Interviewer: The target is an HPt domain-containing protein from Maridesulfovibrio.

Target sequence: MLGESTYIVKIDPDLIDLAPVLMESLNQELDKMMLHIDDANFEKIEELAHSSRGAALTFGFDAYARKLRQLKKTSLDKDVLETIIIFKELRLLLDNVEFI

Starting nanobody, numbered sequentially along its chain: QVQLVESGGGVVQTGDSLMLSCTVSGHTFNIYLSGWFRQTPRKQREFVAAIFSDDGYTIYGNSVKGRFTVSRDNAKNMVYLRMNSLKPEDTAVYFCAVLQVVLDSGGDFPRYDYWGQGTQVTVSS

Folding the sequences together gives this model.
């Protein structure tokens, strides 16, 4: 039901061969952030979001980077519900990406 | 359009259990999150509990953690709140709510929330 739409990412041709490695890394970092939700370790979540945002911007994942900035704010506010919503939206972006 | 109807509210005593039900109907695809909020006359609406449609992950407000359980029956489009060990401070109008989330092509997530009209729960000493 969700995900009929596609997240369009214009990727630098020089970086396209690295896209699978980036995608694996971003997905792994999301998994790590999820582990810290139950511990209420928002400092670690913010740290991982900051690191992921740098990589996302380099590859042109601008919407993903914007969501990571939102995640940093909700983590600093300790807003558990909103943090999990954004986290799942980040997953949907990665699951529905299409490079052009 | 999504419609929500709560039921199961009433007057109970401290220590009792009560189960609220919420019937969700209409365009129910893309419902991402279902949950419960509560309102007293003097306070802002308080988050109570929520459950995600994709994996069943649950979140609880601090004041109800360990006492309340949220659940969903996808086949019946029902959302439930089981309230155990009720206290006078749990007295409120309880609202069922759902969140639809739609991914657009730009990577944004327009969100649409729908609310029921509420059901009163009163816990007496």
């Amino acid at each position: 039901m969700l995900g009929e739409s596609t997240y369009i990412v214009k990727i630098d041709p020089d970086l396209i061969d690295l896209a699978p490695v980036l995608m694996e890394s971003l997905n792994q970092e999301l998994d790590k952030m999820m582990l810290h939700i139950d511990d209420a370790n928002f400092e670690k979540i913010e740290e991982l979001a900051h690191s992921s945002r740098g990589a996302a911007l380099t590859f042109g994942f601008d919407a993903y980077a914007r969501k990571l900035r939102q995640l940093k704010k909700t983590s600093l506010d300790k807003d558990v519900l909103e943090t999990i919503i954004i986290f799942k939206e980040l997953r949907l972006l990665l699951d529905n990406v299409e490079f052009i | 359009q999504v419609q929500l109807v709560e039921s199961g509210g009433g007057v109970v005593q401290t220590g009792d259990s009560l189960m609220l039900s919420c019937t969700v109907s209409g365009h129910t695809f893309n419902i991402y999150l279902s949950g419960w909020f509560r309102q007293t006359p003097r306070k802002q609406r308080e988050f109570v509990a929520a459950i995600f449609s994709d994996d069943g992950y649950t979140i609880y407000g601090n004041s109800v953690k360990g006492r309340f359980t949220v659940s969903r029956d996808n086949a019946k489009n029902m959302v439930y709140l089981r309230m155990n060990s009720l206290k006078p401070e749990d007295t409120a109008v309880y609202f069922c709510a759902v969140l639809q989330v739609v991914l657009d092509s730009g990577g944004d997530f327009p969100r649409y929330d729908y609310w029921g009209q509420g059901t009163q729960v009163t816990v007496s000493s």

Designer: All the structures and binding outcomes here are computed predictions, with no affinity measurements behind them.

Interviewer: The first mutant changes the nanobody's Tyr32 to Leu, in CDR1. The tyrosine lies against the target's Leu2, Lys88 and Leu92 and hydrogen-bonds to the Lys88 backbone. What happens?

Designer: Predicted affinity is much higher, and this becomes the working design. Leu32 rests against the target's Ile85 and Lys88, and the nanobody's Leu99 now reaches Ile85 too. The smaller side chain may let the nanobody settle more snugly on this helix, outweighing the lost hydrogen bond.

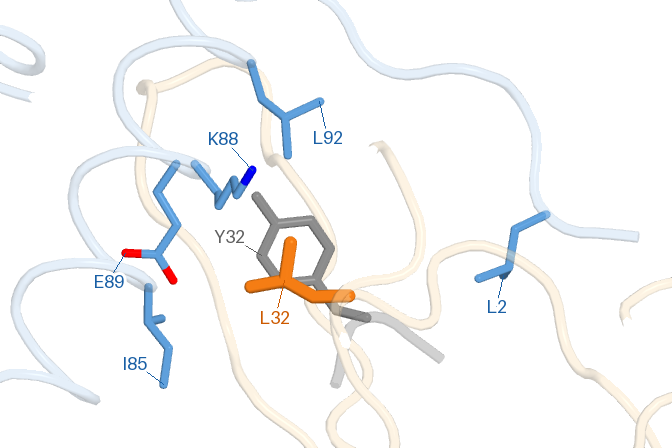
Tyr32 to Leu near the target's Leu2, Ile85, Lys88 and Leu92, with the old side chain gray, the new one orange and target residues blue. Dashes in these pictures mark polar contacts in a single prediction; the text counts only contacts that most of the models share.

Interviewer: Also in CDR1, Phe29 has no lasting contact with the target. What about Phe29 to Tyr?

Designer: Predicted binding is essentially unchanged. The tyrosine finds no stable partner either, so its hydroxyl appears to add nothing. We keep phenylalanine.

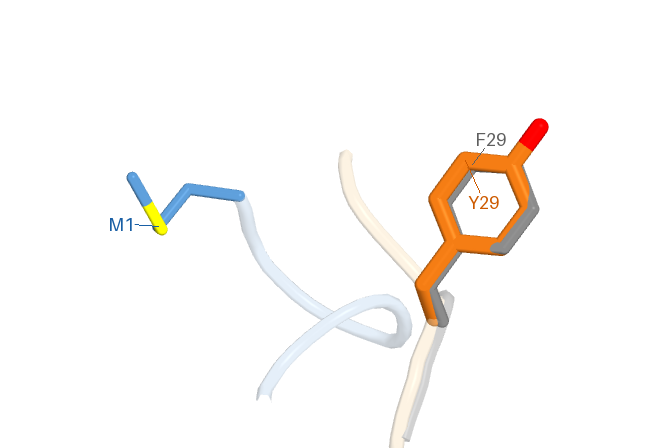
Phe29 to Tyr, with the target's Met1.

Interviewer: In CDR3, Asp104 only grazes the target's Ser5 and Thr6. How does Asp104 to Tyr fare?

Designer: It comes out level in the prediction, so Asp104 stays. The ring just brushes the target's Met1 and Thr6, probably too lightly to matter.

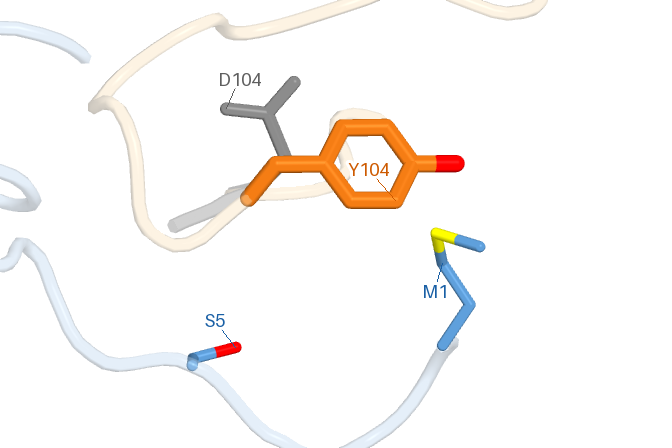
Asp104 to Tyr, with the target's Met1 and Ser5.

Interviewer: Arg111, in CDR3, forms salt bridges with the target's Glu82 and Glu89, while sitting near the like charge of Lys67. What does Arg111 to Trp do?

Designer: It is expected to reduce affinity, so we retain arginine. Tryptophan leans on the target's Ile85 and Glu89 and hydrogen-bonds to Glu89, but the salt bridges vanish and the nanobody's Leu99 leaves Ile85. This acidic patch seems to suit a positive charge better than a neutral ring, despite the nearby lysine.

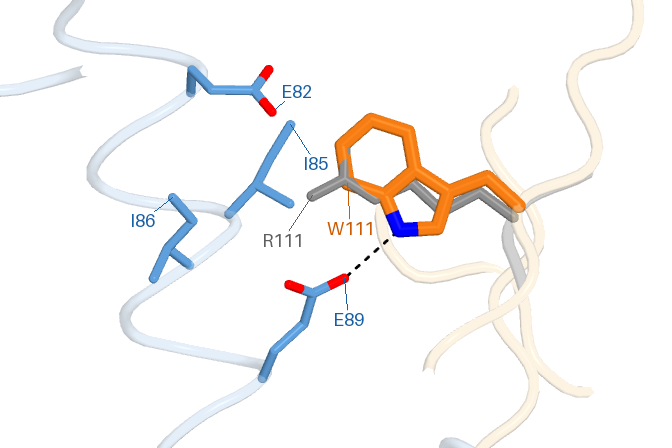
Arg111 to Trp, with the target's Glu82, Ile85, Ile86 and Glu89.

Interviewer: Val102, in the same loop, makes glancing contact with the target's Leu2. And Val102 to Leu?

Designer: The prediction hardly moves. Leucine holds no consistent contact, so its extra length apparently buries nothing useful. Valine remains.

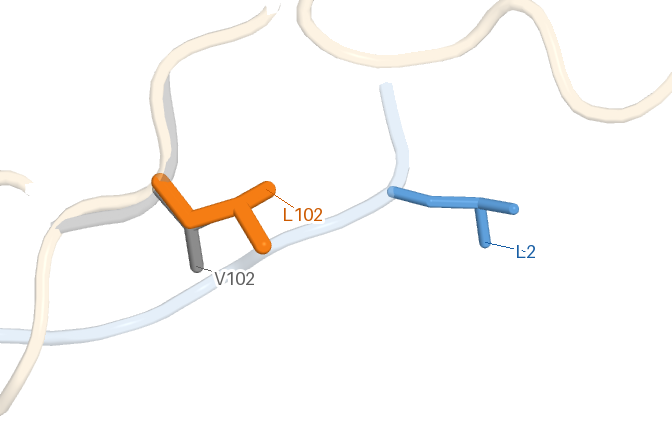
Val102 to Leu, with the target's Leu2.

Interviewer: In CDR2, Phe52 sits against the target's Ile84, Ile85 and Lys88. What comes of Phe52 to Trp?

Designer: A large predicted loss, and the substitution is dropped. Tryptophan keeps those partners and adds the target's Leu81, while the nanobody's Ile59 loses Leu81 and its Leu32 loses Ile85. The bigger ring may crowd its neighbours on a surface that phenylalanine already fits.

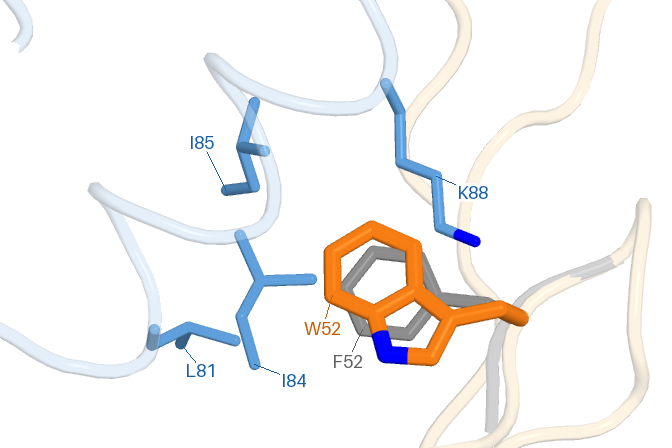
Phe52 to Trp, with the target's Leu81, Ile84, Ile85 and Lys88.

Interviewer: Nearby, Asp54 touches the target's Lys88 and forms a salt bridge with it. Suppose we take Asp54 to Gly?

Designer: Predicted affinity is about the same, and Asp54 stays. Glycine gives up Lys88, and the nanobody's Leu32 slips off the target's Ile85. The bridge may be dispensable because the nanobody's Asp55 also pairs with that lysine.

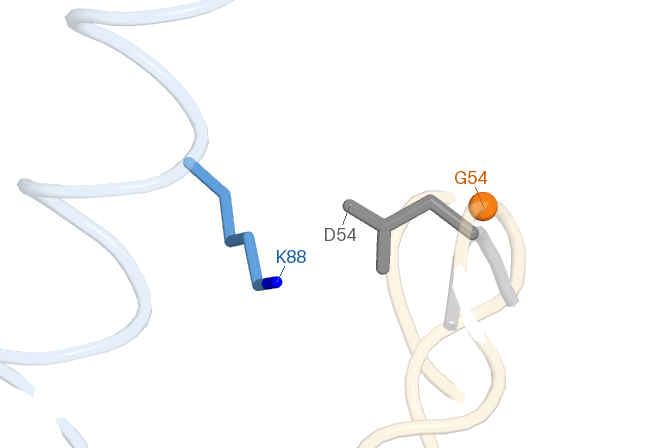
Asp54 to Gly, with the target's Lys88.

Interviewer: Back to Phe29, which holds on to nothing in the target. What about Phe29 to Asn?

Designer: There is no appreciable predicted change, so it isn't adopted. Asparagine also stays unengaged, suggesting that binding doesn't depend on a ring here.

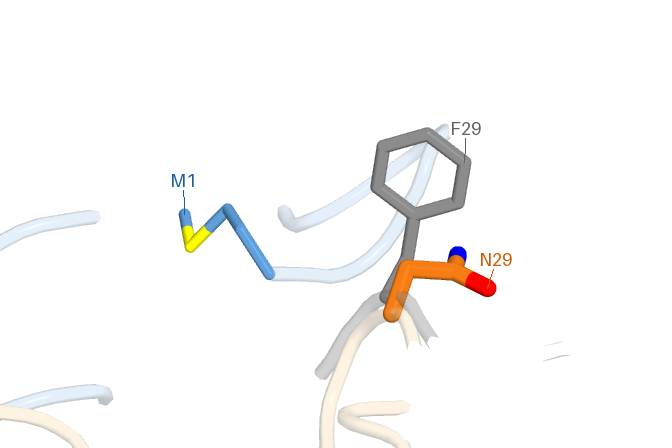
Phe29 to Asn, with the target's Met1.

Interviewer: Leu103, in CDR3, contacts the target's Ser5 and Asn96, and its backbone hydrogen-bonds to Ser5. How does Leu103 to Ile compare?

Designer: The two are roughly even in the prediction, and we keep leucine. Isoleucine preserves those interactions and adds the target's Leu92, while the nanobody's Leu32 loses Ile85. Similar hydrophobic side chains seem interchangeable here, and either can supply the backbone bond.

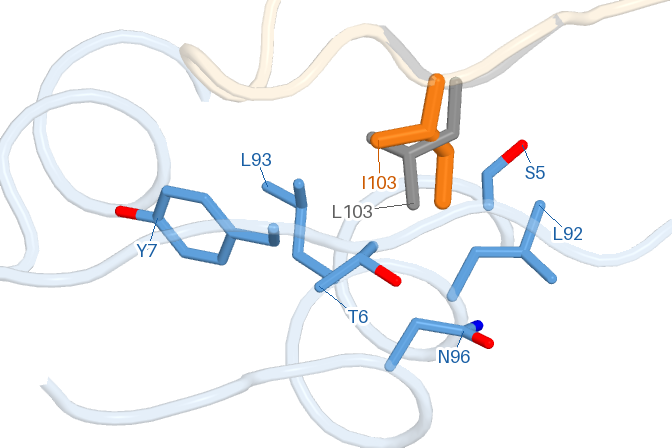
Leu103 to Ile, with the target's Ser5, Leu92, Leu93 and Asn96.

Interviewer: Ile59, in CDR2, meets the target's Val80 and Leu81. What is the result of Ile59 to Trp?

Designer: Predicted binding holds steady, so Ile59 remains. Tryptophan covers the target's Val80 and Ile84, and the nanobody's Phe52 picks up Leu81. The hydrophobic contacts look redistributed, with little net benefit.

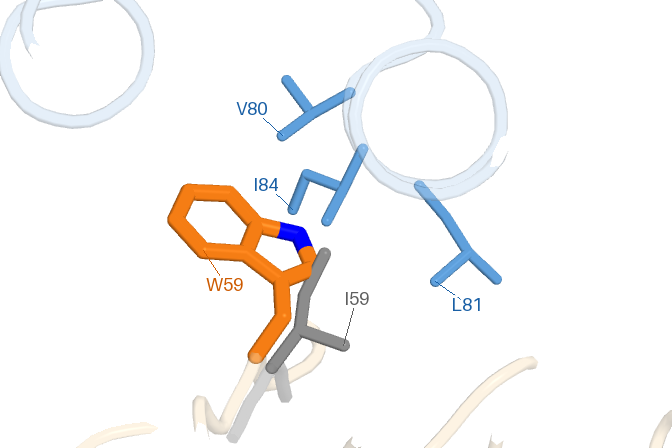
Ile59 to Trp, with the target's Val80, Leu81 and Ile84.

Interviewer: Consider Asp54 again, paired with the target's Lys88. What does Asp54 to Tyr give?

Designer: Neither a predicted gain nor a loss, and we leave it aside. Tyrosine makes no persistent contact, and the nanobody's Leu32 again loses the target's Ile85. With both glycine and tyrosine tolerated, neither size nor charge seems critical here.

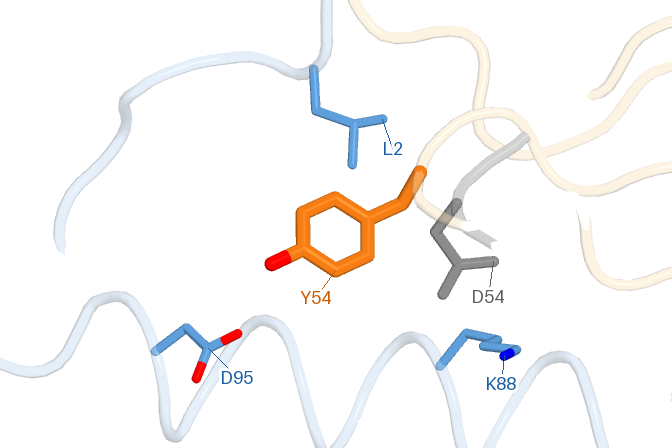
Asp54 to Tyr, with the target's Leu2, Lys88 and Asp95.

Interviewer: Pro110, in CDR3, has no regular partner on the target. What about Pro110 to Glu?

Designer: That is predicted to improve binding, and Glu110 joins Leu32 in the working design. The glutamate has no regular partner either, so the contacts don't explain it. Replacing proline might relax the loop, or the charge might act at a distance, but both are guesses.

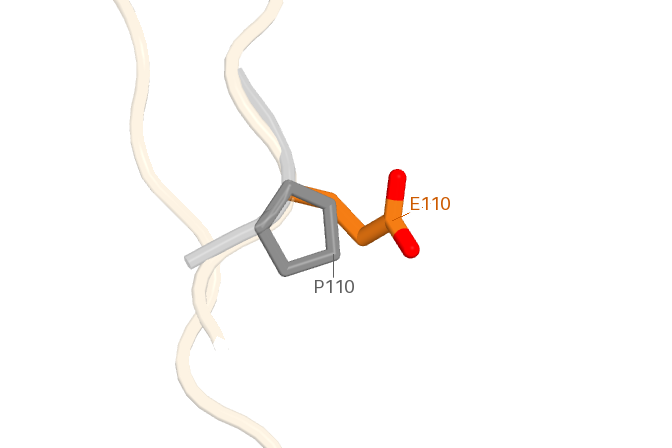
Pro110 to Glu, with no target residue close enough to be drawn.

Interviewer: In this new background, Phe29 still doesn't engage the target. How does Phe29 to Ser do?

Designer: Predicted affinity stays where it was, and so does Phe29. Serine forms no lasting contact. Like tyrosine and asparagine, it suggests that this position contributes little to binding.

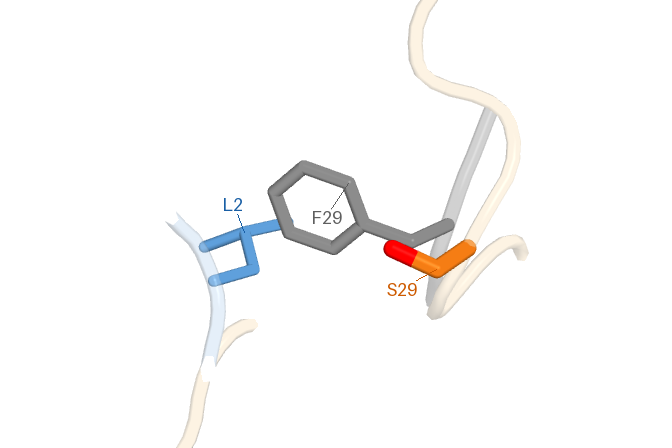
Phe29 to Ser, with the target's Leu2.

Interviewer: Tyr57, in CDR2, hydrogen-bonds to the target's Asp38 and lies against Ile84. What follows from Tyr57 to Arg?

Designer: The prediction is much the same, so tyrosine stays. Arginine forms a salt bridge with the target's Asp38 and touches Met34 and Ile84, but approaches the positive Lys88. Attraction and repulsion may cancel, or polar contacts here may simply count for little.

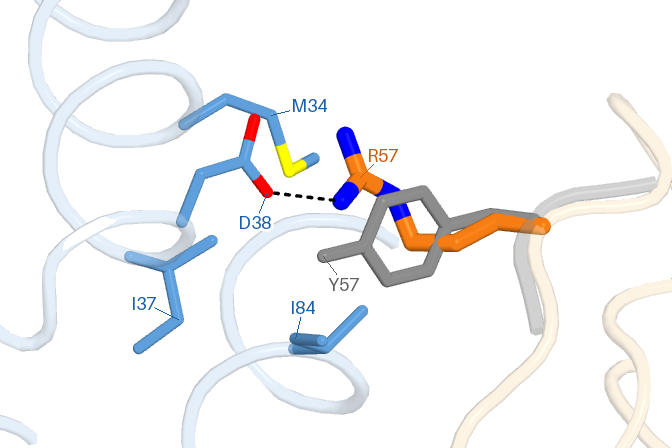
Tyr57 to Arg, with the target's Met34, Ile37, Asp38 and Ile84.

Interviewer: Gly107, in CDR3, skims the target's Tyr7, Ala63 and Leu93. What happens with Gly107 to Ile?

Designer: It comes out behind in the prediction, so we keep glycine. The Ile107 backbone hydrogen-bonds to the target's Arg66, and the nanobody's Phe52 gains Leu81. However, the nanobody's Ser105 loses its backbone-to-backbone hydrogen bond with Ile8, on a target strand. A branched side chain probably reshapes a loop that relies on glycine's small size or flexibility.

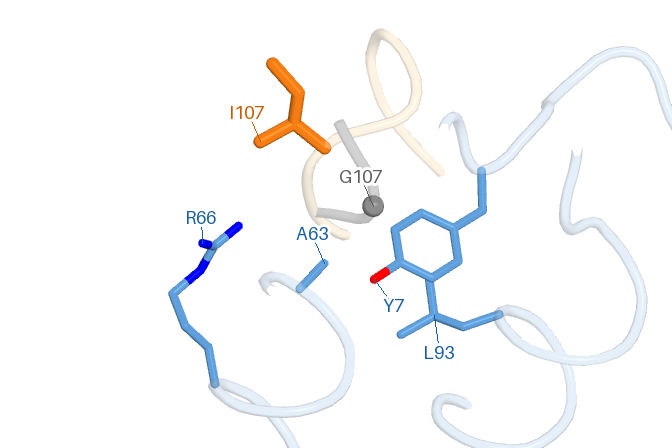
Gly107 to Ile, with the target's Tyr7, Ala63, Arg66 and Leu93.

Interviewer: Val101, also in CDR3, only just reaches the target's Glu89 and Leu92. And Val101 to Tyr?

Designer: This is expected to enhance affinity, and Tyr101 enters the working design. The tyrosine settles against the target's Leu92, while the nanobody's Ser105 gains closer contact with Ile8. The ring likely covers hydrophobic surface that valine is too short to bury.

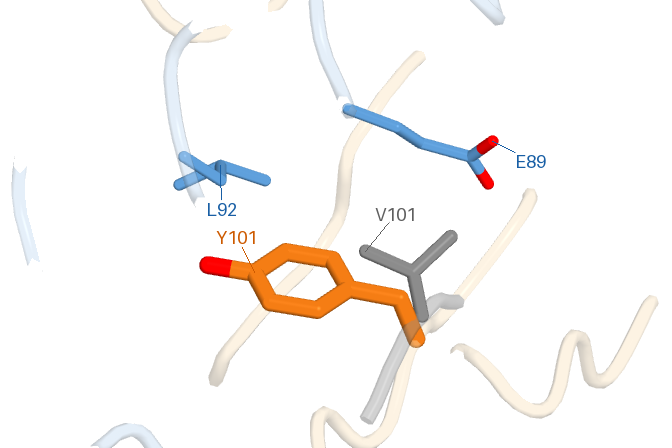
Val101 to Tyr, with the target's Glu89 and Leu92.

Interviewer: Tyr57 still bonds to the target's Asp38 and rests on Ile84. What does Tyr57 to Phe do?

Designer: Predicted binding is practically unaltered, and we retain tyrosine. Phenylalanine loses the hydrogen bond but keeps the target's Ile84. Tyrosine, arginine and phenylalanine all share that contact, so it may matter more than pairing with Asp38.

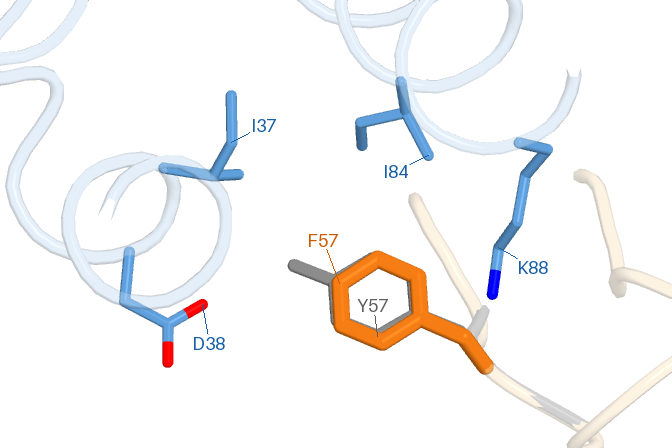
Tyr57 to Phe, with the target's Ile37, Asp38, Ile84 and Lys88.

Interviewer: Which design is best overall?

Designer: The one combining Tyr32 to Leu, Pro110 to Glu and Val101 to Tyr. Its predicted affinity is far higher than the starting nanobody's, and its interface is modelled with confidence.

Final sequence: QVQLVESGGGVVQTGDSLMLSCTVSGHTFNILLSGWFRQTPRKQREFVAAIFSDDGYTIYGNSVKGRFTVSRDNAKNMVYLRMNSLKPEDTAVYFCAVLQYVLDSGGDFERYDYWGQGTQVTVSS

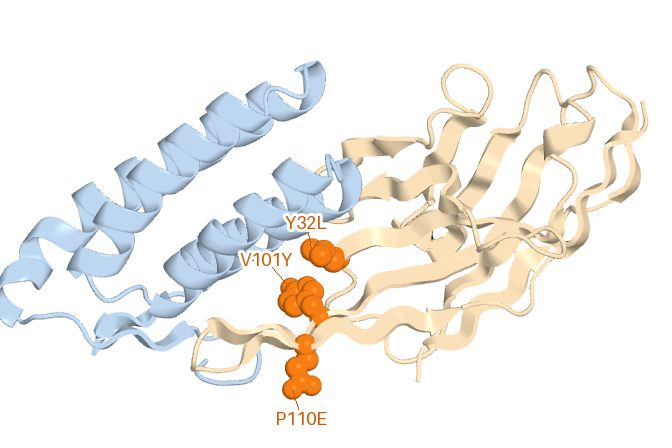
The whole final complex, with the target pale blue, the nanobody pale orange and the side chains that differ from the start as orange spheres.

Interviewer: So what does this target want from a binder?

Designer: The predictions favor well-fitted hydrophobic side chains along the target's helix bearing Leu81, Ile84, Ile85, Leu92 and Leu93. The nanobody's Leu33, Phe47, Phe52, Tyr57, Ile59 and Leu99 cover one end, and Tyr101, Leu103 and Phe109 cover the other. Size depends on position: tyrosine is preferred to valine at 101, but phenylalanine to tryptophan at 52. Leucine is favored at 32, although it has no firm contact in the final model, so its benefit may lie in making room. Glutamate is favored at 110 for reasons that remain unclear.

Among polar features, the predictions favor the nanobody's Arg111 facing the target's Glu82 and Glu89, and Gly107 in the loop where Ser105 bonds to the target's Ile8. The nanobody's Asp55 and Asp108 pair with the target's Lys88 and Arg66 respectively, though neither is tested by substitution. The changes tried at nanobody positions 29, 54, 57, 59, 102, 103 and 104 make little predicted difference. What the predictions argue against is enlarging Phe52, putting a bulky residue at 107, or trading the charge of Arg111 for an aromatic ring.